The binder covers a surface of a putative decoration protein that is made mostly of loops, with a little strand and helix alongside. Small residues such as serine, threonine, alanine and proline are common here, so the site offers modest nonpolar patches interspersed with hydroxyls and backbone groups. The binder is an antibody Fv.

Target sequence: MAITEVFTHKQPLGNSDPAHTAYGPGELTASTPAMTPLMLDATSGKLTVWDGAHAGAATGILAVTADQNSAELAFYKSGSFRIEDVLWPSAVTDENIKRNAFAGTAISIV

Starting design: VH: EVTLKESGPALVKPTQTLTLTCTFSGFSLTKVSDEVGWIRQPPGKALEWLANIYGNDNKIYNPSLKNRLTISKDTSKNQVVLTMTNMDPVDTATYYCARVELYGFAVWGQGTMVTVSS VL: DIQMTQSPSSLSASVGDRVTITCLASEDIHLRLAWYQQKPGKAPKLLIYAANVLQSGVPSRFSGSGSGTDYTLTISSLQPEDFATYYCQQDRKFPWTFGGGTKVEIK

Backbone model:
Amino acid sequence: MAITEVFTHKQPLGNSDPAHTAYGPGELTASTPAMTPLMLDATSGKLTVWDGAHAGAATGILAVTADQNSAELAFYKSGSFRIEDVLWPSAVTDENIKRNAFAGTAISIV
Amino acid sequence: EVTLKESGPALVKPTQTLTLTCTFSGFSLTKVSDEVGWIRQPPGKALEWLANIYGNDNKIYNPSLKNRLTISKDTSKNQVVLTMTNMDPVDTATYYCARVELYGFAVWGQGTMVTVSS
Amino acid sequence: DIQMTQSPSSLSASVGDRVTITCLASEDIHLRLAWYQQKPGKAPKLLIYAANVLQSGVPSRFSGSGSGTDYTLTISSLQPEDFATYYCQQDRKFPWTFGGGTKVEIK
Repeated sequence: MAITEVFTHKQPLGNSDPAHTAYGPGELTASTPAMTPLMLDATSGKLTVWDGAHAGAATGILAVTADQNSAELAFYKSGSFRIEDVLWPSAVTDENIKRNAFAGTAISIV
Repeated sequence: EVTLKESGPALVKPTQTLTLTCTFSGFSLTKVSDEVGWIRQPPGKALEWLANIYGNDNKIYNPSLKNRLTISKDTSKNQVVLTMTNMDPVDTATYYCARVELYGFAVWGQGTMVTVSS
Repeated sequence: DIQMTQSPSSLSASVGDRVTITCLASEDIHLRLAWYQQKPGKAPKLLIYAANVLQSGVPSRFSGSGSGTDYTLTISSLQPEDFATYYCQQDRKFPWTFGGGTKVEIK
């Protein structure tokens, strides 16, 4: 019998734009909490934690806490998320960088 | 393996300037996401955050001490340097450097005790 | 500045007890909370970050919970090696601030 994994989706949104979950290969280096911004590593093409260095480089938001043993990550590829609910890297203090982190994606920071 | 070690004087006289060096290995402190902080702990008291430095050379200081603190790095030597001016006996503490990983001070140095007395 | 209030300031407990330590922030910190363990003469050790994520190598008897301003560290079955002082810390806003600590003594 196949084991069905249950993903818990929090409702972080205050509007009608529903979040959509996708799955993709990951290369996390540590236990990473849900709501962490993700980016694609330029060399491997796998999902990793957004480094905060490039506005507009974030591609998704981790949907389920995962770690370095997680070959596949569940992440939000769309939806409206409150700026205070996202676990931004500590180096990112500029609100404009946060608000534009996902520019060009179907994710909105509100 | 990430490691950090603090070095500097064990004894400083009031009004003197303290200079502490954090020598690290296992990372280069060159990326925005690389982050090292300094924390102190007076004997028998709670921890107090002092300053952070980032791989892009951004710096954030505790505002209660901002006019007394300077943090810098030398990536060619794998070092972070903290300077604190006008030392006072109340600044007697163990001083730690630590690497921030993601959302916490994940790797700490052993600490160096600095006593400020006449 | 965000003030972090820990309670109790100290406690005594027996091996096998469930121990609960609380940390109250003066404003909503949105899960930006870490817990540290410090044994006498040693540097602090990170136990939990982001309120509820266990650091690698930390025993599963430790867990974190809470939201908003109220956070809890739980030791489900206290062991002799858990005798230490525990600190919470918020990383929501600079300056980063620590709680006053909770000393756990084994009876």

Heavy and light chain residues carry the prefixes H: and L:, while target residues have none. Numbering runs sequentially along each chain and follows no antibody scheme. All structures and outcomes here are computed from a structural model, so they are plausible but untested by experiment.

The first variant is H:Y103→F, in CDR-H3. The starting tyrosine rests against P33 and L87 and forms hydrogen bonds with T36 and the backbone of L87. Predicted affinity increases greatly, and this variant becomes the running best. Phenylalanine keeps the contacts with P33 and L87 but, lacking the hydroxyl, gives up the hydrogen bonds. The ring therefore seems to be the useful part. A hydroxyl must shed water to enter an interface, and its bonds here may not repay that cost.

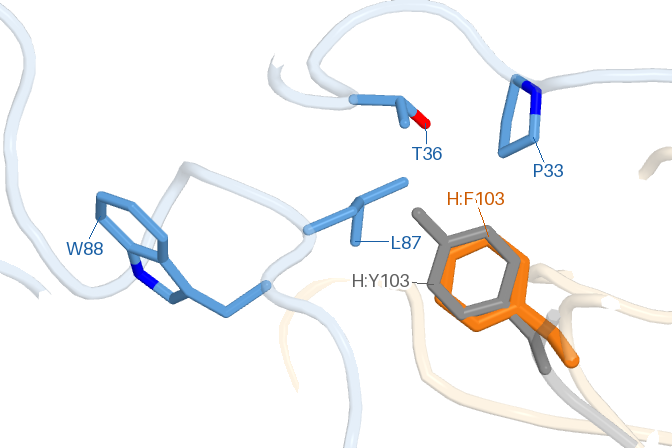
H:Y103→F near P33, T36, L87 and W88, with the old side chain in gray, the new one in orange and target residues in blue. These views use one predicted model apiece and draw its polar contacts as dashes; the text follows the consensus of the predictions, so the two can differ.

Next comes L:V53→N + L:W96→Y. The valine, in CDR-L2, lies against S31 and P33, and the tryptophan, in CDR-L3, against S90. By the model, the pair is far less likely to bind than the running best, and it is dropped. The complex cannot be placed reliably, so the new contacts are unknown. A polar amide may suit the P33 ring poorly, or a smaller aromatic may cover S90 less well, but the two effects cannot be separated.

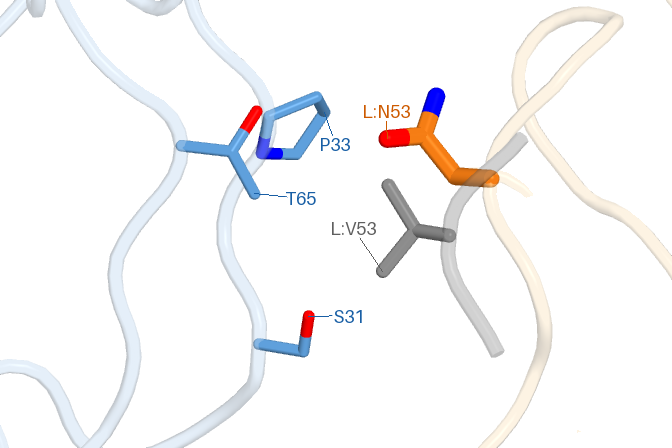
L:V53→N, shown with S31, P33 and T65.

L:Y49→D changes a framework tyrosine that touches S31 and hydrogen bonds to its backbone. This is expected to hurt badly, so the tyrosine stays. No dependable binding geometry emerges. Aspartate is much shorter and, when charged, cannot donate a hydrogen bond, so it probably replaces neither the ring nor the hydroxyl.

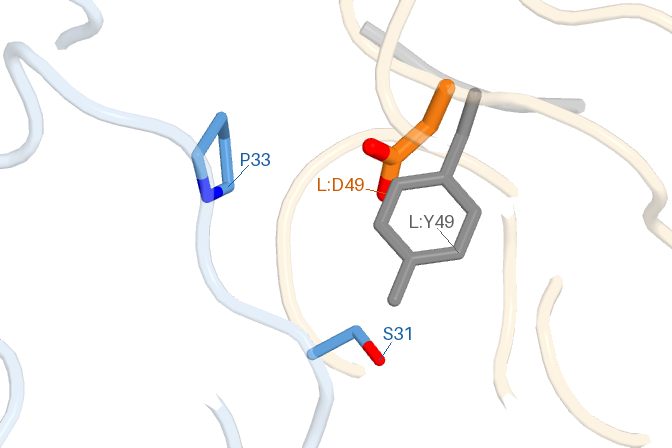
L:Y49→D beside S31 and P33.

In CDR-H3, H:L102→I replaces a leucine that sits against T32 and V49. The variant outperforms the running best in silico and takes its place. Isoleucine only grazes A30, S31, T32 and V49, so its own contacts do not explain the gain. Elsewhere, however, H:S33 now meets D51, and L:R92 forms a hydrogen bond to the backbone of E84. Moving the side chain's branch closer to the main chain may let the other loops settle more favorably.

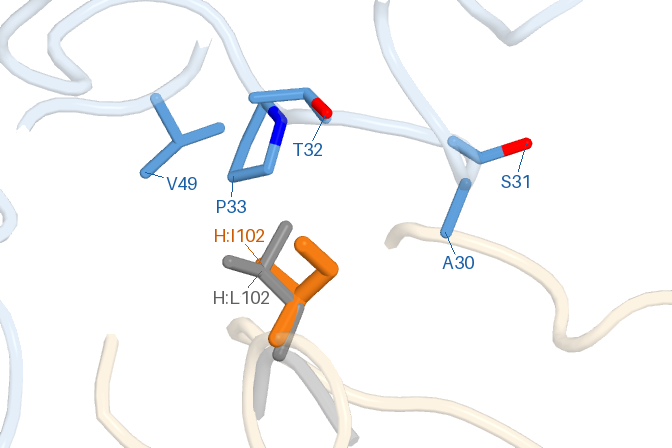
H:L102→I among A30, S31, T32, P33 and V49.

H:Y54→V alters the CDR-H2 tyrosine that covers S90 and A91. The change is predicted to weaken binding sharply and is not kept. Valine scarcely reaches A91. H:E35 loses its hydrogen bond to S90, instead touching A91 and bonding to its backbone. Although H:V32 gains contact with G52, L:R32 loses its packing against L87, and L:Y49 its packing against S31. A side chain this short seems to leave a gap, and the adjustment extends into the light chain.

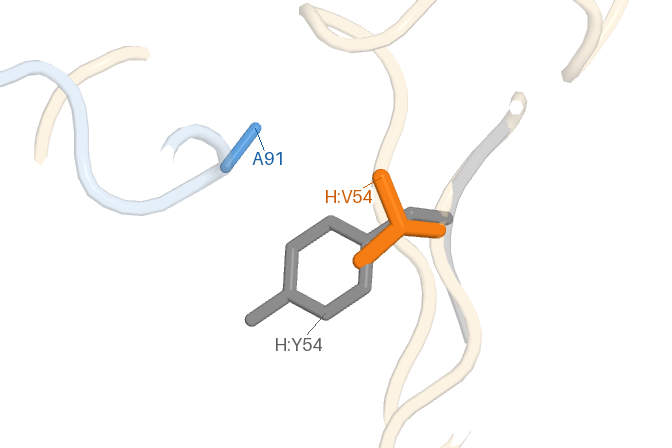
H:Y54→V next to A91, with the earlier binder superimposed on the new pose.

L:W96→L returns to the tryptophan that lies against S90, this time as a single change. Predicted affinity decreases steeply, and the running best stands. The model finds no convincing arrangement of the complex. Since leucine is also hydrophobic, that property alone appears insufficient. The broad indole may be needed to cover S90 or to support the neighboring binder loops.

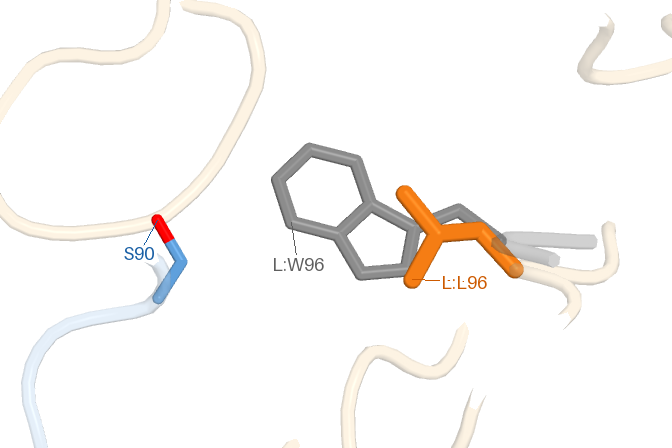
L:W96→L alongside S90.

L:L54→Q changes a CDR-L2 leucine that only brushes S31. Predicted affinity is essentially unchanged, and the leucine is retained. Glutamine makes the same marginal contact, which suggests that this side chain is too peripheral for its polarity to matter much.

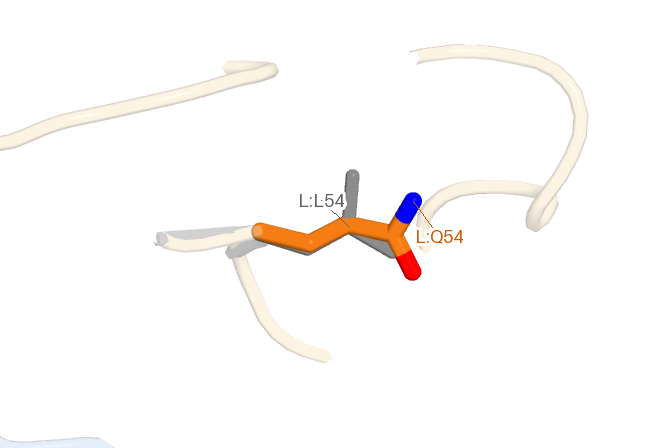
L:L54→Q, with no target residue near enough to be drawn.

H:I102→Y + H:F103→T changes adjacent CDR-H3 residues. The isoleucine lightly touches A30, S31, T32 and V49, while the phenylalanine presses on P33 and L87. This variant underperforms severely in silico and is set aside. Its placement is too uncertain for contacts to be read. Threonine probably cannot span the patch that the ring covers, and tyrosine may crowd position 102, but either could account for the loss.

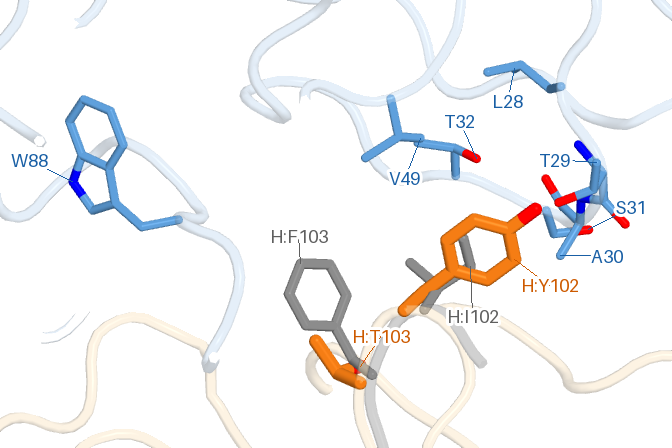
H:I102→Y + H:F103→T, overlaid on the earlier design's pose, near the L28 to T32 stretch, V49 and W88.

In H:E35→H + H:Y54→M, both changes face the same target loop. The CDR-H1 glutamate hydrogen bonds to S90, and the tyrosine lies over S90 and A91. Together they are expected to hurt greatly, and neither is carried forward. Histidine and methionine both settle against A91 and leave S90. H:I102 gains packing with V49 and P89 and a backbone-to-backbone hydrogen bond with S90, while L:R92 loses its bond to E84. The added contacts apparently do not make up for those lost, though the share of each change is unknown.

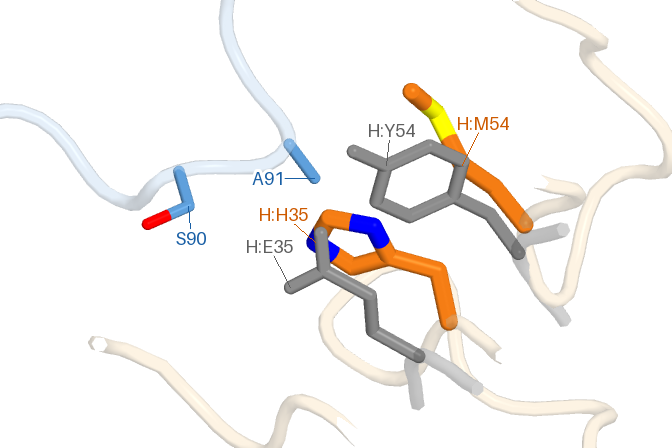
H:E35→H + H:Y54→M, shown with S90 and A91.

L:H30→Y replaces the CDR-L1 histidine that leans on E84. The model makes this variant much less likely to bind, so the histidine remains. Tyrosine still touches E84, but the binder shifts on the target, and L:R92 loses both its packing against E84 and its hydrogen bond to that residue's backbone. The longer ring may fit only by displacing the binder, preserving its own contact at a neighbor's expense.

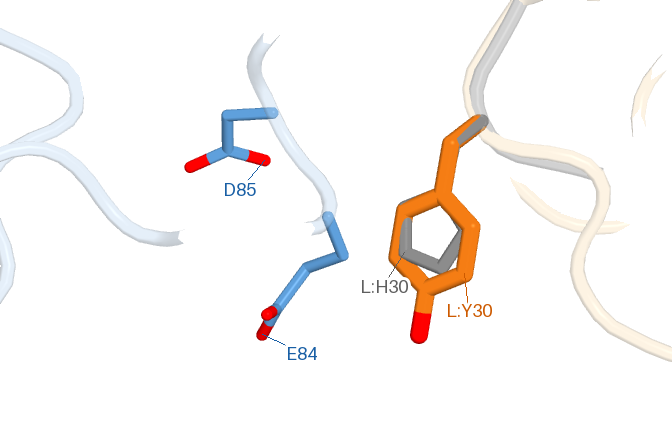
L:H30→Y beside E84 and D85.

H:N58→I changes a CDR-H2 asparagine that has no consistent contact with the target. It is expected neither to help nor to hurt, and the running best is unchanged. Isoleucine just reaches A91, and the contact with D51 passes from H:S33 to H:V32. The added nonpolar surface probably buries too little to be useful.

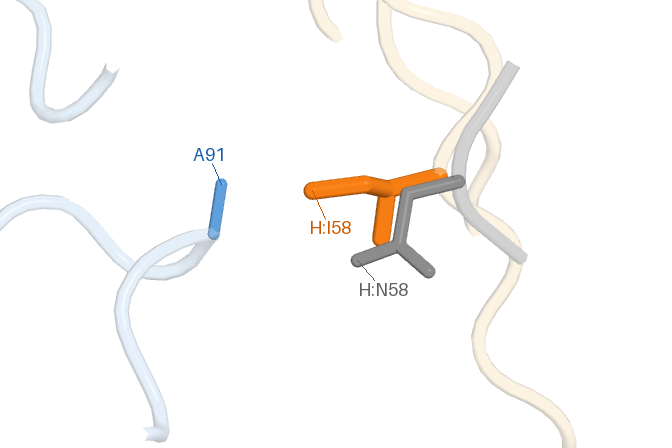
H:N58→I near A91.

H:V32→Q + H:F103→L changes the CDR-H1 valine that touches A53, along with the ring that rests on P33 and L87. Predicted affinity falls a long way, and the pair is discarded. No trustworthy complex is available to inspect. Glutamine may be too long or polar for the spot beside A53, and leucine may cover less than the flat ring does, but neither change is tested alone.

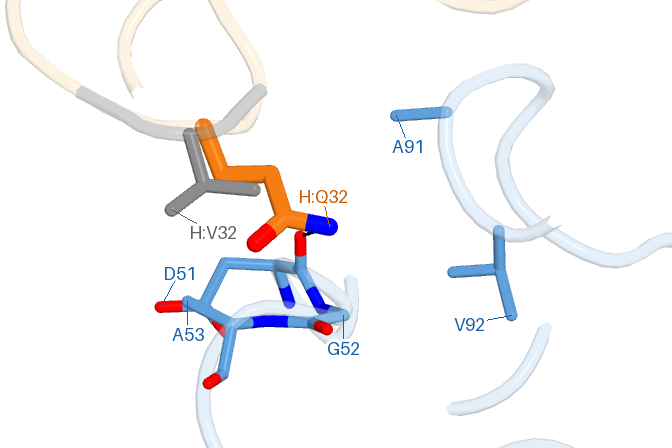
H:V32→Q with D51, G52, A53, A91 and V92.

L:H30→Y + L:V53→Y puts tyrosines in place of the histidine against E84 and the valine against S31 and P33. The combination is predicted to weaken binding greatly and is not adopted. The model cannot settle on how it docks. Because L:H30→Y already carries a large predicted penalty by itself, this result says little about tyrosine at L:53.

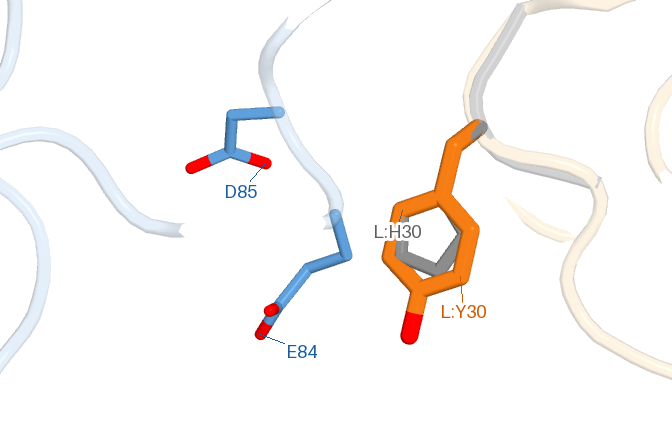
L:H30→Y near E84 and D85, with the variant superimposed on the earlier design's pose.

H:V32→A + H:Y54→I shrinks both the valine beside A53 and the tyrosine over S90 and A91. In silico it performs about as well as the running best, which stays in place. Alanine still touches A53, and isoleucine packs against A91. H:E35 gains packing and a backbone hydrogen bond at A91 without losing S90, and H:N58 bonds to T93. An aromatic ring at H:54 is thus dispensable in this setting. Isoleucine may fill space that the shorter valine leaves empty, although the accompanying alanine could also be compensating.

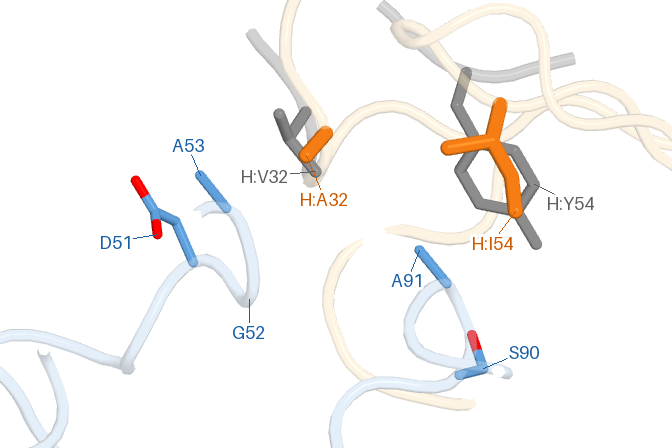
H:V32→A + H:Y54→I among D51, G52, A53, S90 and A91.

H:S33→N + H:I60→K changes a CDR-H1 serine that touches D51 and a CDR-H2 isoleucine with no stable partner on the target. The pair is predicted to strengthen binding and becomes the running best. Asparagine hydrogen bonds to the backbone of W50 and D51 and rests against P89, lysine hydrogen bonds to T93, and H:V32 gains contact with G52. An amide is well suited to pairing with loop backbone, and a long, flexible lysine can reach a hydroxyl at the rim. Both plausibly contribute, but neither can be credited separately.

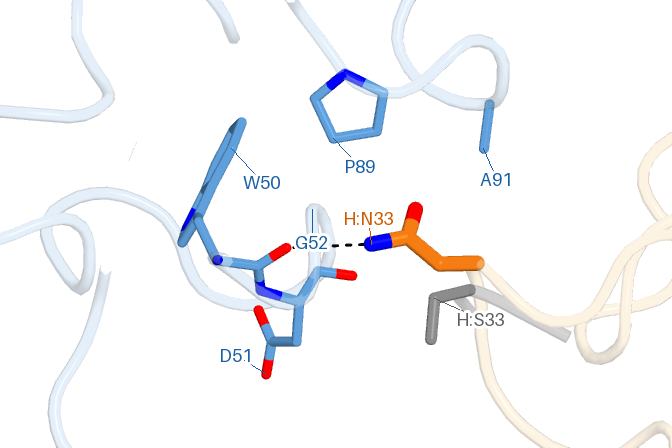
H:S33→N with W50, D51, G52, P89 and A91.

The best design overall carries H:S33→N + H:I60→K + H:L102→I + H:Y103→F, with the light chain unchanged. It far outperforms the starting design in silico, and its interface is modelled with confidence.

Final design: VH: EVTLKESGPALVKPTQTLTLTCTFSGFSLTKVNDEVGWIRQPPGKALEWLANIYGNDNKKYNPSLKNRLTISKDTSKNQVVLTMTNMDPVDTATYYCARVEIFGFAVWGQGTMVTVSS VL: DIQMTQSPSSLSASVGDRVTITCLASEDIHLRLAWYQQKPGKAPKLLIYAANVLQSGVPSRFSGSGSGTDYTLTISSLQPEDFATYYCQQDRKFPWTFGGGTKVEIK

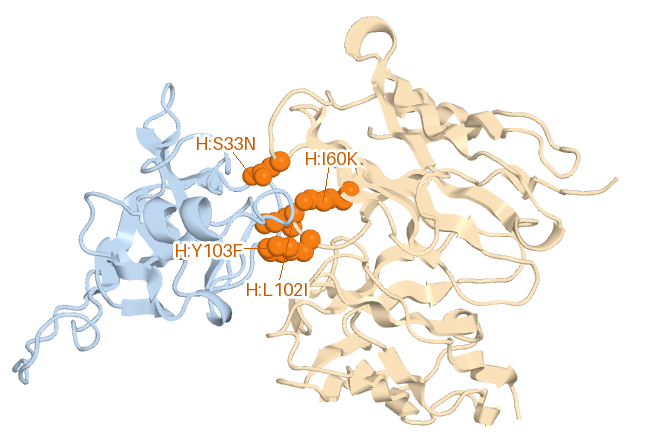
The whole final complex, with the target in pale blue, the binder in pale orange and side chains that differ from the start as orange spheres.

Against this target, the predictions favor a nonpolar aromatic ring at H:103, lying across P33 and L87, with phenylalanine clearly preferred to tyrosine. Beside it, they favor isoleucine over leucine at H:102. Around this patch they favor polar side chains that reach the target's backbone and hydroxyls: H:N33 for W50 and D51 together with H:K60 for T93, and H:E35 for S90. The H:E35 bond to S90 and the L:R92 bond to E84 both look worth preserving, since their loss accompanies large predicted declines, although neither is tested in isolation.

The model also favors keeping the large rings of L:Y49 against S31 and L:W96 against S90, the compact L:H30 against E84, and a substantial side chain at H:54 over A91. The peripheral positions L:54 and H:58 tolerate the changes tried but gain nothing from them. What the predictions argue against is shrinking L:Y49 or L:W96, cutting H:Y54 down to valine, enlarging L:H30 to tyrosine, and assuming that a hydrogen bond or an added contact must help regardless of what it costs elsewhere.